Interviewer: This site on a cyanobacterial phage tail assembly protein puts greasy strand residues beside charged ones, with backbone open to hydrogen bonding. How does a nanobody satisfy all that at once?

The target sequence is: MDDSMGFAFVLPKGLVDEGGKVHREGVMRFATAKDEIIGDRHPNVFDYPDYRALVMLSRTIEQLGTLPSVTPEALENLFLVDLDYLLDLYNSINPAEAELVMLGE

The starting nanobody is: QVQLAETGGGLVQPGGARTLSCAASESILRFVSLGWYRQAPGKPRELVAEINPADETNYGDSLKGRFTISRDNAANTVNLQMNNLAPEDTALYYCNARRLIDGSYENYWGQGTQVTVSS

The predicted pose of the binder on its target:
């Protein structure tokens, strides 16, 4: 799965970790039905529906710099310009209307 | 097992121009960096140019704006335009691609294409 299709990206500003290291380079994969199921069921999404976007990004971003893991909590620290960038990338890779054409998969 | 294939090398007169092209066996959209390096006999390999997914570029210090890197996503190539070539530019030119996987970087190299500037 992680060898099939990944899209490299570079964040406009970058995510700053606890040590002050800036992570700009990353790889995003296609979302799957499993990702959506898990995203919908994430504990924070029930009370905060907008948190779903962070869960989906955390699941589909395979790598972000040298972070040991990409979690929704880590992505809470994104600059807004970086968040917007990632949402645009996610939506370009996983367009809602184009998913109707993927019938039979 | 990424394979990179350079083309466009050869013999060039001083002051001439040349375009090198690198074709990748996988989509270049998978790489966090694509670039060109060169190595002259008896010298260490040095950066010529690199480009990232945001089209930010970085050039080696000694090139004085004579070289331009570009990527062509449709052709799946990364290209190096070289202008005003001098004998000092004679080298084996290598394509490089860098992939971020498992929290670390992997580098892939082509076999190189020779550019020879006769004086």
């Amino acid at each position: 799965m992680d060898d099939s299709m990944g899209f490299a990206f570079v964040l406009p500003k970058g995510l700053v970790d606890e040590g002050g290291k800036v992570h700009r380079e990353g790889v995003m994969r296609f979302a799957t039905a499993k990702d959506e199921i898990i995203g919908d069921r994430h504990p924070n999404v029930f009370d905060y529906p907008d948190y779903r976007a962070l869960v989906m990004l955390s699941r589909t971003i395979e790598q972000l710099g040298t972070l040991p893991s990409v979690t929704p909590e880590a992505l809470e620290n994104l600059f807004l310009v970086d968040l917007d960038y990632l949402l645009d990338l996610y939506n370009s890779i996983n367009p809602a209307e184009a998913e109707l054409v993927m019938l039979g998969e | 097992q990424v394979q990179l294939a350079e083309t466009g090398g050869g013999l060039v007169q001083p002051g001439g121009a040349r375009t090198l092209s690198c074709a990748a066996s996988e989509s270049i959209l998978r790489f966090v960096s694509l670039g060109w390096y060169r190595q002259a006999p008896g010298k260490p390999r040095e950066l010529v140019a690199e480009i990232n997914p945001a089209d930010e570029t970085n050039y080696g210090d000694s090139l004085k704006g004579r070289f331009t890197i570009s990527r062509d996503n449709a052709a799946n190539t990364v290209n190096l335009q070289m202008n005003n070539l001098a004998p000092e530019d004679t080298a084996l030119y290598y394509c490089n691609a860098r992939r971020l996987i498992d929290g670390s970087y992997e580098n892939y190299w082509g076999q190189g294409t020779q550019v020879t500037v006769s004086s």

Designer: Every structure and outcome here is a model's prediction, with nothing measured. Numbering runs sequentially along each chain, without an antibody scheme. At the start, the binder's CDR1 and CDR2 loops lie along the target's strand from F7 to V10, and CDR3 reaches target E25, G26 and Q63. Binder E56 and R98 form salt bridges with target R24 and E25, respectively.

Interviewer: Binder P53, in CDR2, rests against target A8, F9 and V10. Does P53→Y reduce predicted binding?

Designer: Yes, it reduces it. The nanobody docks differently, with tyrosine against target I38, H42, P43 and V55 and a backbone hydrogen bond to R41. The large ring probably cannot fit where proline sits.

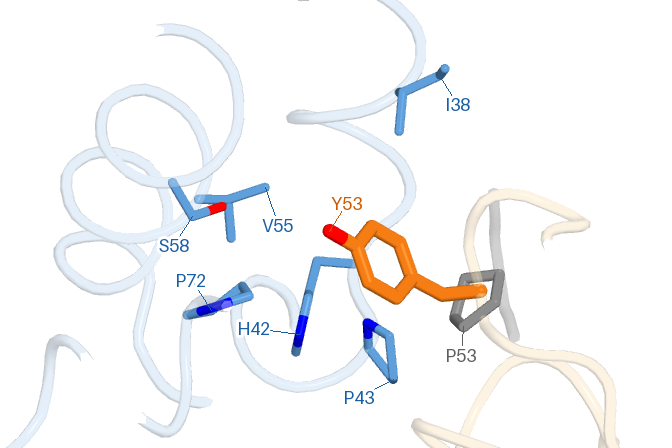
P53→Y near target I38, H42, P43 and V55, with the old binder laid onto the new pose, the old side chain gray, the new one orange and target residues blue. Each close-up shows one of several predicted models, with close polar atoms joined by dashes; the text follows the consensus of the predictions, so the two can differ.

Interviewer: Binder L100, in CDR3, touches target G26, Q63 and G65. Describe the change in predicted affinity from L100→G.

Designer: Predicted affinity falls sharply, and no reliable docking emerges. Target glycines leave room for a side chain to approach, and losing leucine presumably empties that space while loosening the loop.

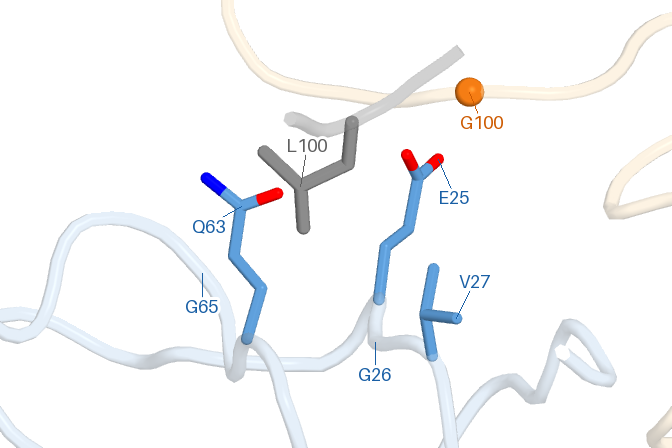
L100→G with target E25, G26, V27, Q63 and G65.

Interviewer: Binder V32, in CDR1, leans on target E25. Tell me whether V32→T improves predicted affinity.

Designer: No, it drops. Threonine still meets E25 and has nearly valine's shape, so the likely cost is putting a hydroxyl where a methyl is better suited.

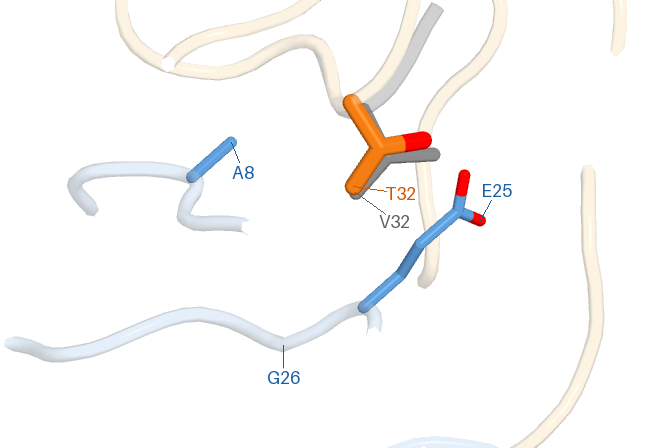
V32→T with target A8, E25 and G26.

Interviewer: Back to the binder's proline over target A8 to V10. Is P53→L worth pursuing?

Designer: No, it is predicted to bind far worse, without a convincing pose. Leucine is hydrophobic too, so proline's compact shape or its restraint on the backbone seems to matter.

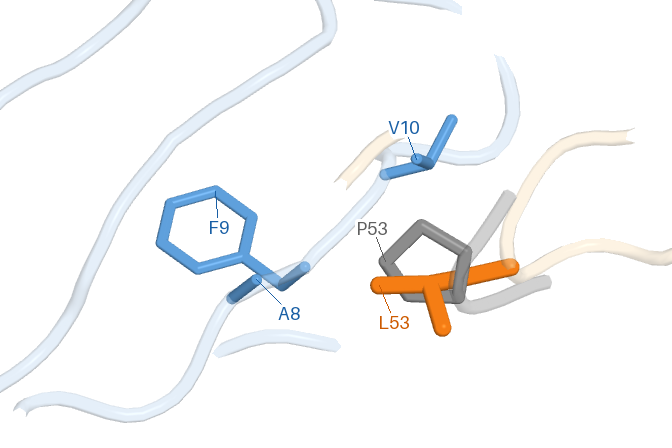
P53→L with target A8, F9 and V10.

Interviewer: Binder D102, in CDR3, only grazes target Q63. If I introduce D102→Q, does predicted binding go down?

Designer: No, it holds steady. Glutamine grazes Q63 too, which suggests the charge here contributes little. The starting design remains the current lead.

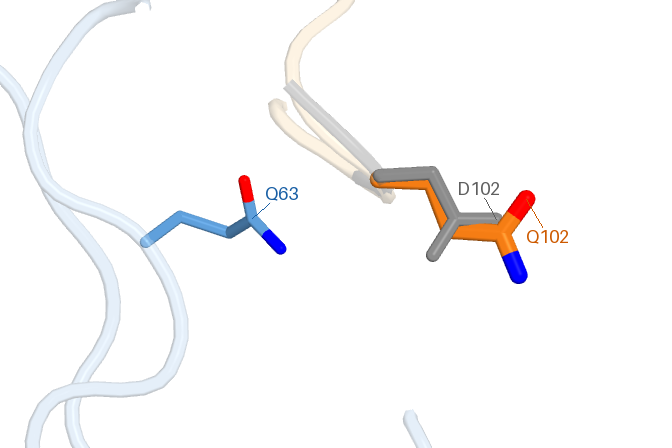
D102→Q with target Q63.

Interviewer: What's the likely effect of V32→A, shortening the binder side chain against target E25?

Designer: A large predicted loss in binding, with no dependable pose. Alanine is nonpolar but probably too small to fill valine's place.

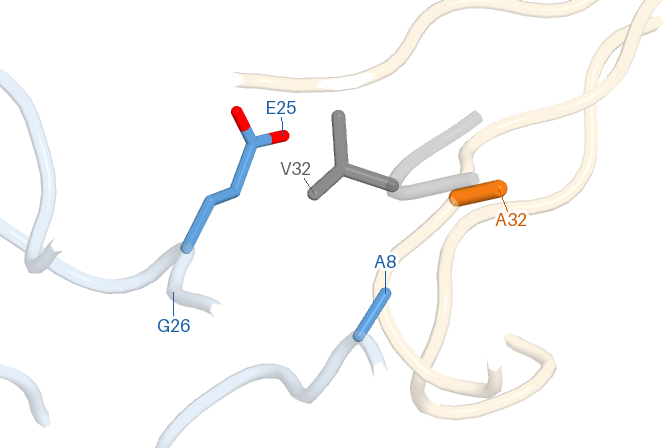
V32→A laid onto the earlier design's pose, with target A8, E25 and G26.

Interviewer: Does L100→F, replacing the binder's leucine at target G26, Q63 and G65, reduce predicted binding?

Designer: Yes, it reduces it. The ring touches target E25, G26 and G65 but leaves Q63, and binder V32 loses E25. Taken with the glycine mutant, this suggests a space suited to leucine's size.

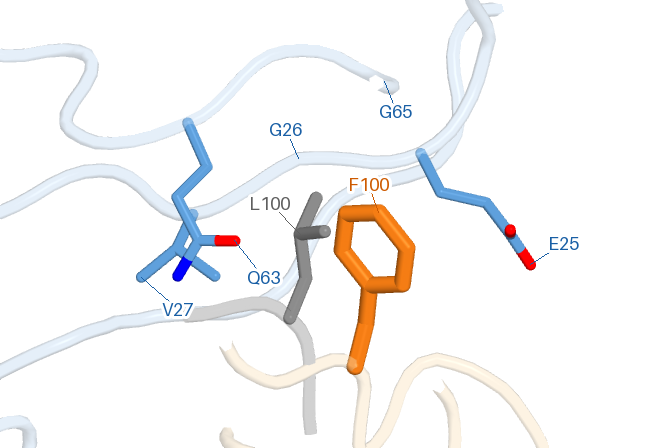
L100→F with target E25, G26, V27, Q63 and G65.

Interviewer: Describe the change in predicted affinity when the binder's valine beside target E25 takes the mutation V32→N.

Designer: Predicted affinity falls. Asparagine touches target A8 and hydrogen bonds to the backbone of G26, but gives up E25. A new hydrogen bond apparently cannot replace valine's nonpolar fit.

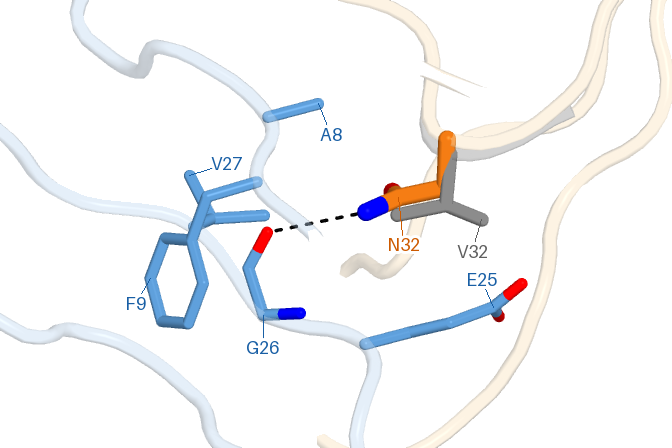
V32→N with target A8, F9, E25, G26 and V27.

Interviewer: Tell me whether P53→N, at the binder's contact with target A8, F9 and V10, improves predicted affinity.

Designer: No, it drops steeply, and the docking becomes uncertain. Aromatic, aliphatic and polar replacements all lose, consistent with a need for proline's small, rigid ring.

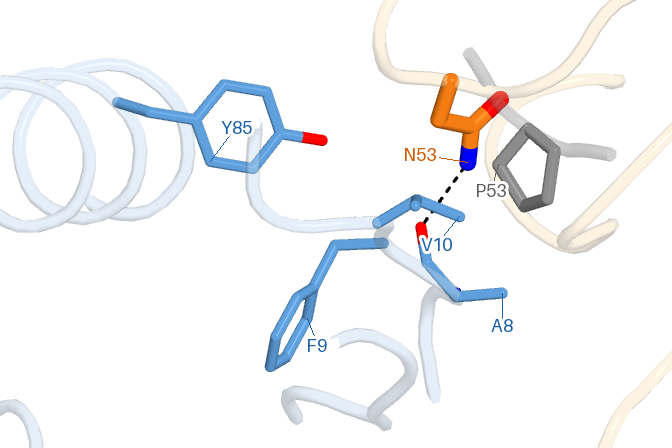
P53→N with target A8, F9, V10 and Y85.

Interviewer: Next door in CDR2, binder A54 just brushes target V10. Is A54→L worth pursuing?

Designer: Yes, it is predicted to bind better. Leucine reaches target V10, P12 and the helix residue Y85, and binder L100 gains contact with target V27. The longer side chain probably buries a hydrophobic patch that alanine leaves open. This mutant becomes the current lead.

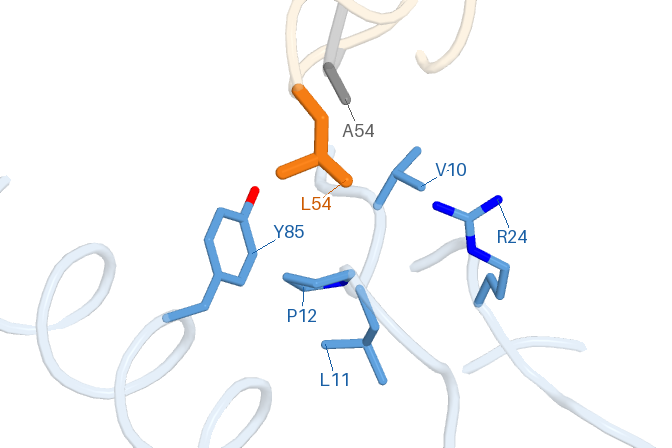
A54→L with target V10, L11, P12, R24 and Y85.

Interviewer: In that lead, binder S27 in CDR1 has no lasting contact with the target. If I introduce S27→G, does predicted binding go down?

Designer: Yes, it drops a long way, and the pose shifts. Glycine makes no stable contact either, so contacts don't explain the loss. Serine may help hold the loop's shape.

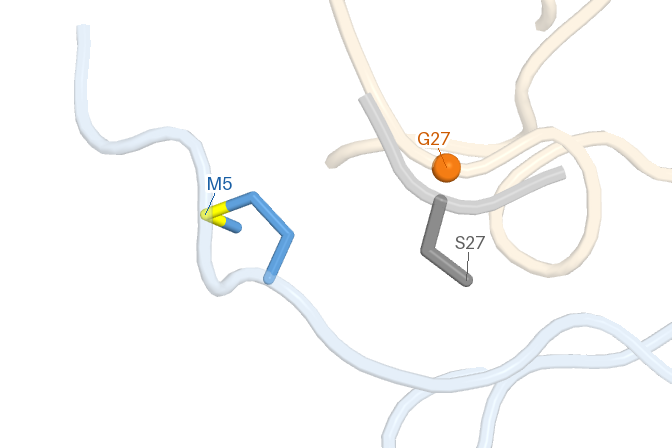
S27→G with target M5.

Interviewer: What's the likely effect of S27→R, at that same loosely engaged serine?

Designer: A predicted loss in binding. Arginine reaches the target's G104, while binder R30 moves from target M5 to S4. As with glycine, replacing serine may disturb how CDR1 sits.

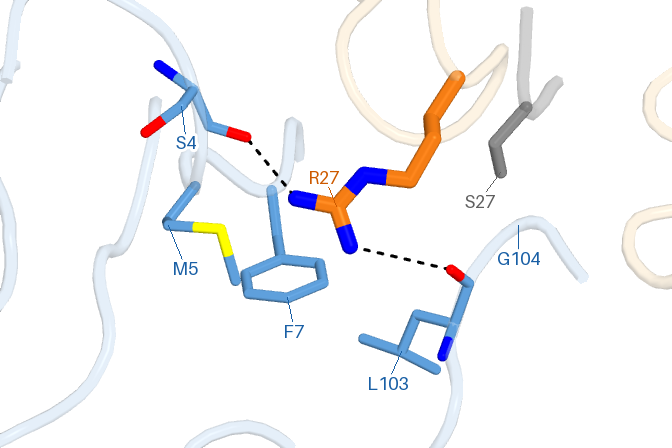
S27→R with target S4, M5, F7, L103 and G104.

Interviewer: Binder E56, in CDR2, forms a salt bridge with target R24. Does E56→Q reduce predicted binding?

Designer: Yes, it reduces it. Glutamine hardly meets R24. It is about glutamate's size but neutral, which points to the charge as the useful feature.

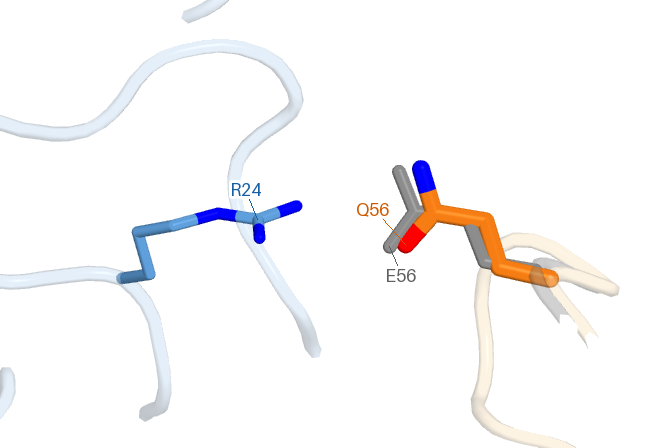
E56→Q with target R24.

Interviewer: Binder G103, in CDR3, hydrogen bonds through its backbone to target Q63. Describe the change in predicted affinity from G103→D.

Designer: Predicted affinity holds steady. The bond survives, plausibly because it needs no particular side chain. Binder V32 loses target A8 and binder L100 loses target V27, at no clear cost.

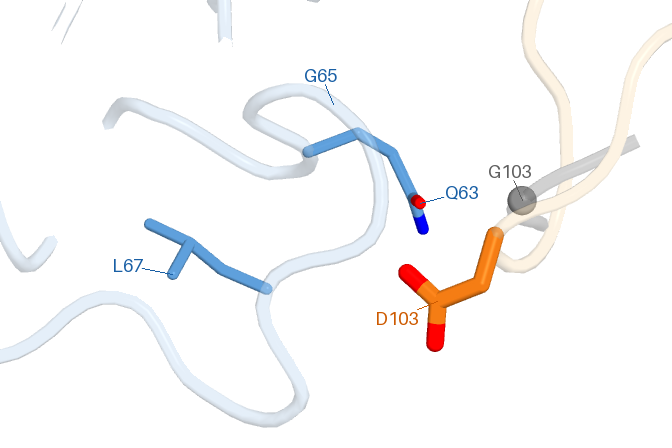
G103→D with target Q63, G65 and L67.

Interviewer: Binder L29, in CDR1, shares a backbone-to-backbone hydrogen bond with target A8. Tell me whether L29→F improves predicted affinity.

Designer: No, it is about the same. Phenylalanine keeps the bond and lies against target F7, as leucine does in the starting design. Either hydrophobic side chain seems adequate.

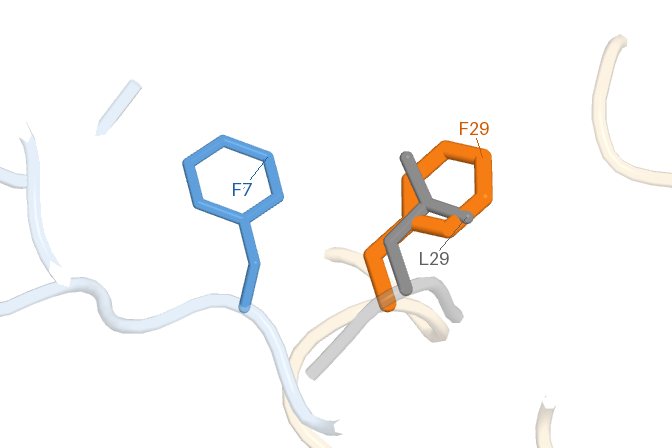
L29→F with target F7.

Interviewer: Binder F31, also in CDR1, makes glancing contact with target A8. Is F31→Y worth pursuing?

Designer: Not for binding, which is predicted to stay much the same. Tyrosine skims A8 too, and binder V32 loses that contact. The added hydroxyl apparently finds no useful partner. The current lead still carries only A54→L.

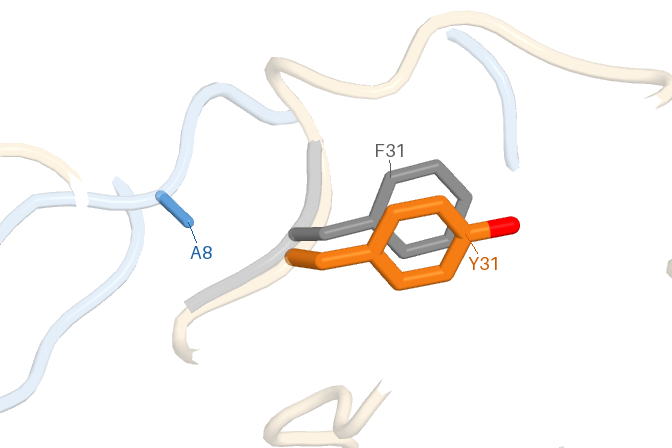
F31→Y with target A8.

Interviewer: Binder Y105, in CDR3, lies against target E25 and hydrogen bonds to it. If I introduce Y105→S, does predicted binding go down?

Designer: No, it goes up by a large margin, making this mutant the current lead. Serine has no persistent target contact, and binder L100 loses target V27, but binder S104 gains a backbone hydrogen bond to target Q63. Removing the ring may let CDR3 settle against Q63, though the contacts alone don't account for so large a gain.

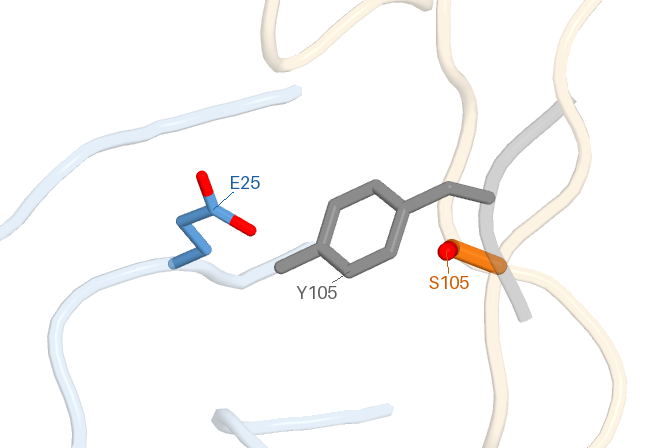
Y105→S with target E25.

Interviewer: Which design comes out best overall?

Designer: The one carrying A54→L and Y105→S. It is predicted to bind far better than the start, with a confidently modelled interface.

Its sequence is: QVQLAETGGGLVQPGGARTLSCAASESILRFVSLGWYRQAPGKPRELVAEINPLDETNYGDSLKGRFTISRDNAANTVNLQMNNLAPEDTALYYCNARRLIDGSSENYWGQGTQVTVSS

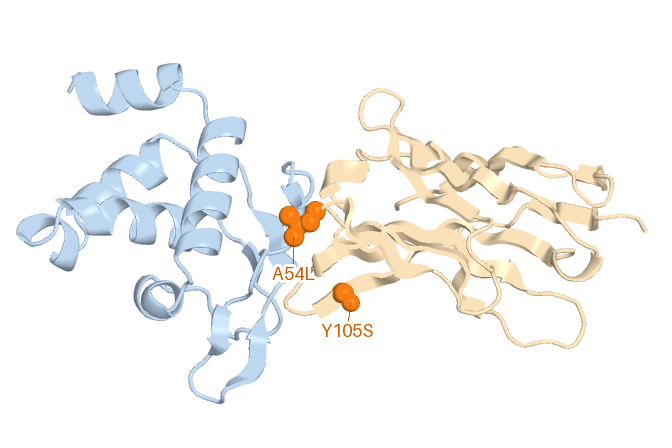
The whole final complex, with the target pale blue, the binder pale orange and the side chains that differ from the start as orange spheres.

Interviewer: So what does this target want from a binder?

Designer: The predictions favor closely fitted nonpolar side chains: binder P53 over target A8 to V10, V32 against target A8 and E25, L100 by target G26 and Q63, and L54 on the patch of target V10, P12 and Y85. They favor a negative charge at binder position 56, facing target R24. Binder R98 keeps its salt bridge to target E25, though no mutant tests it.

Backbone bonds also carry the modelled interface, from binder L29 to target A8 and from binder I101, G103 and S104 to target Q63. Serine is preferred to tyrosine at binder position 105, while positions 29, 31, 102 and 103 tolerate the substitutions tried. The predictions argue against replacing binder P53 or S27, shrinking V32 or making it polar, stripping L100 or making it aromatic, and neutralizing E56.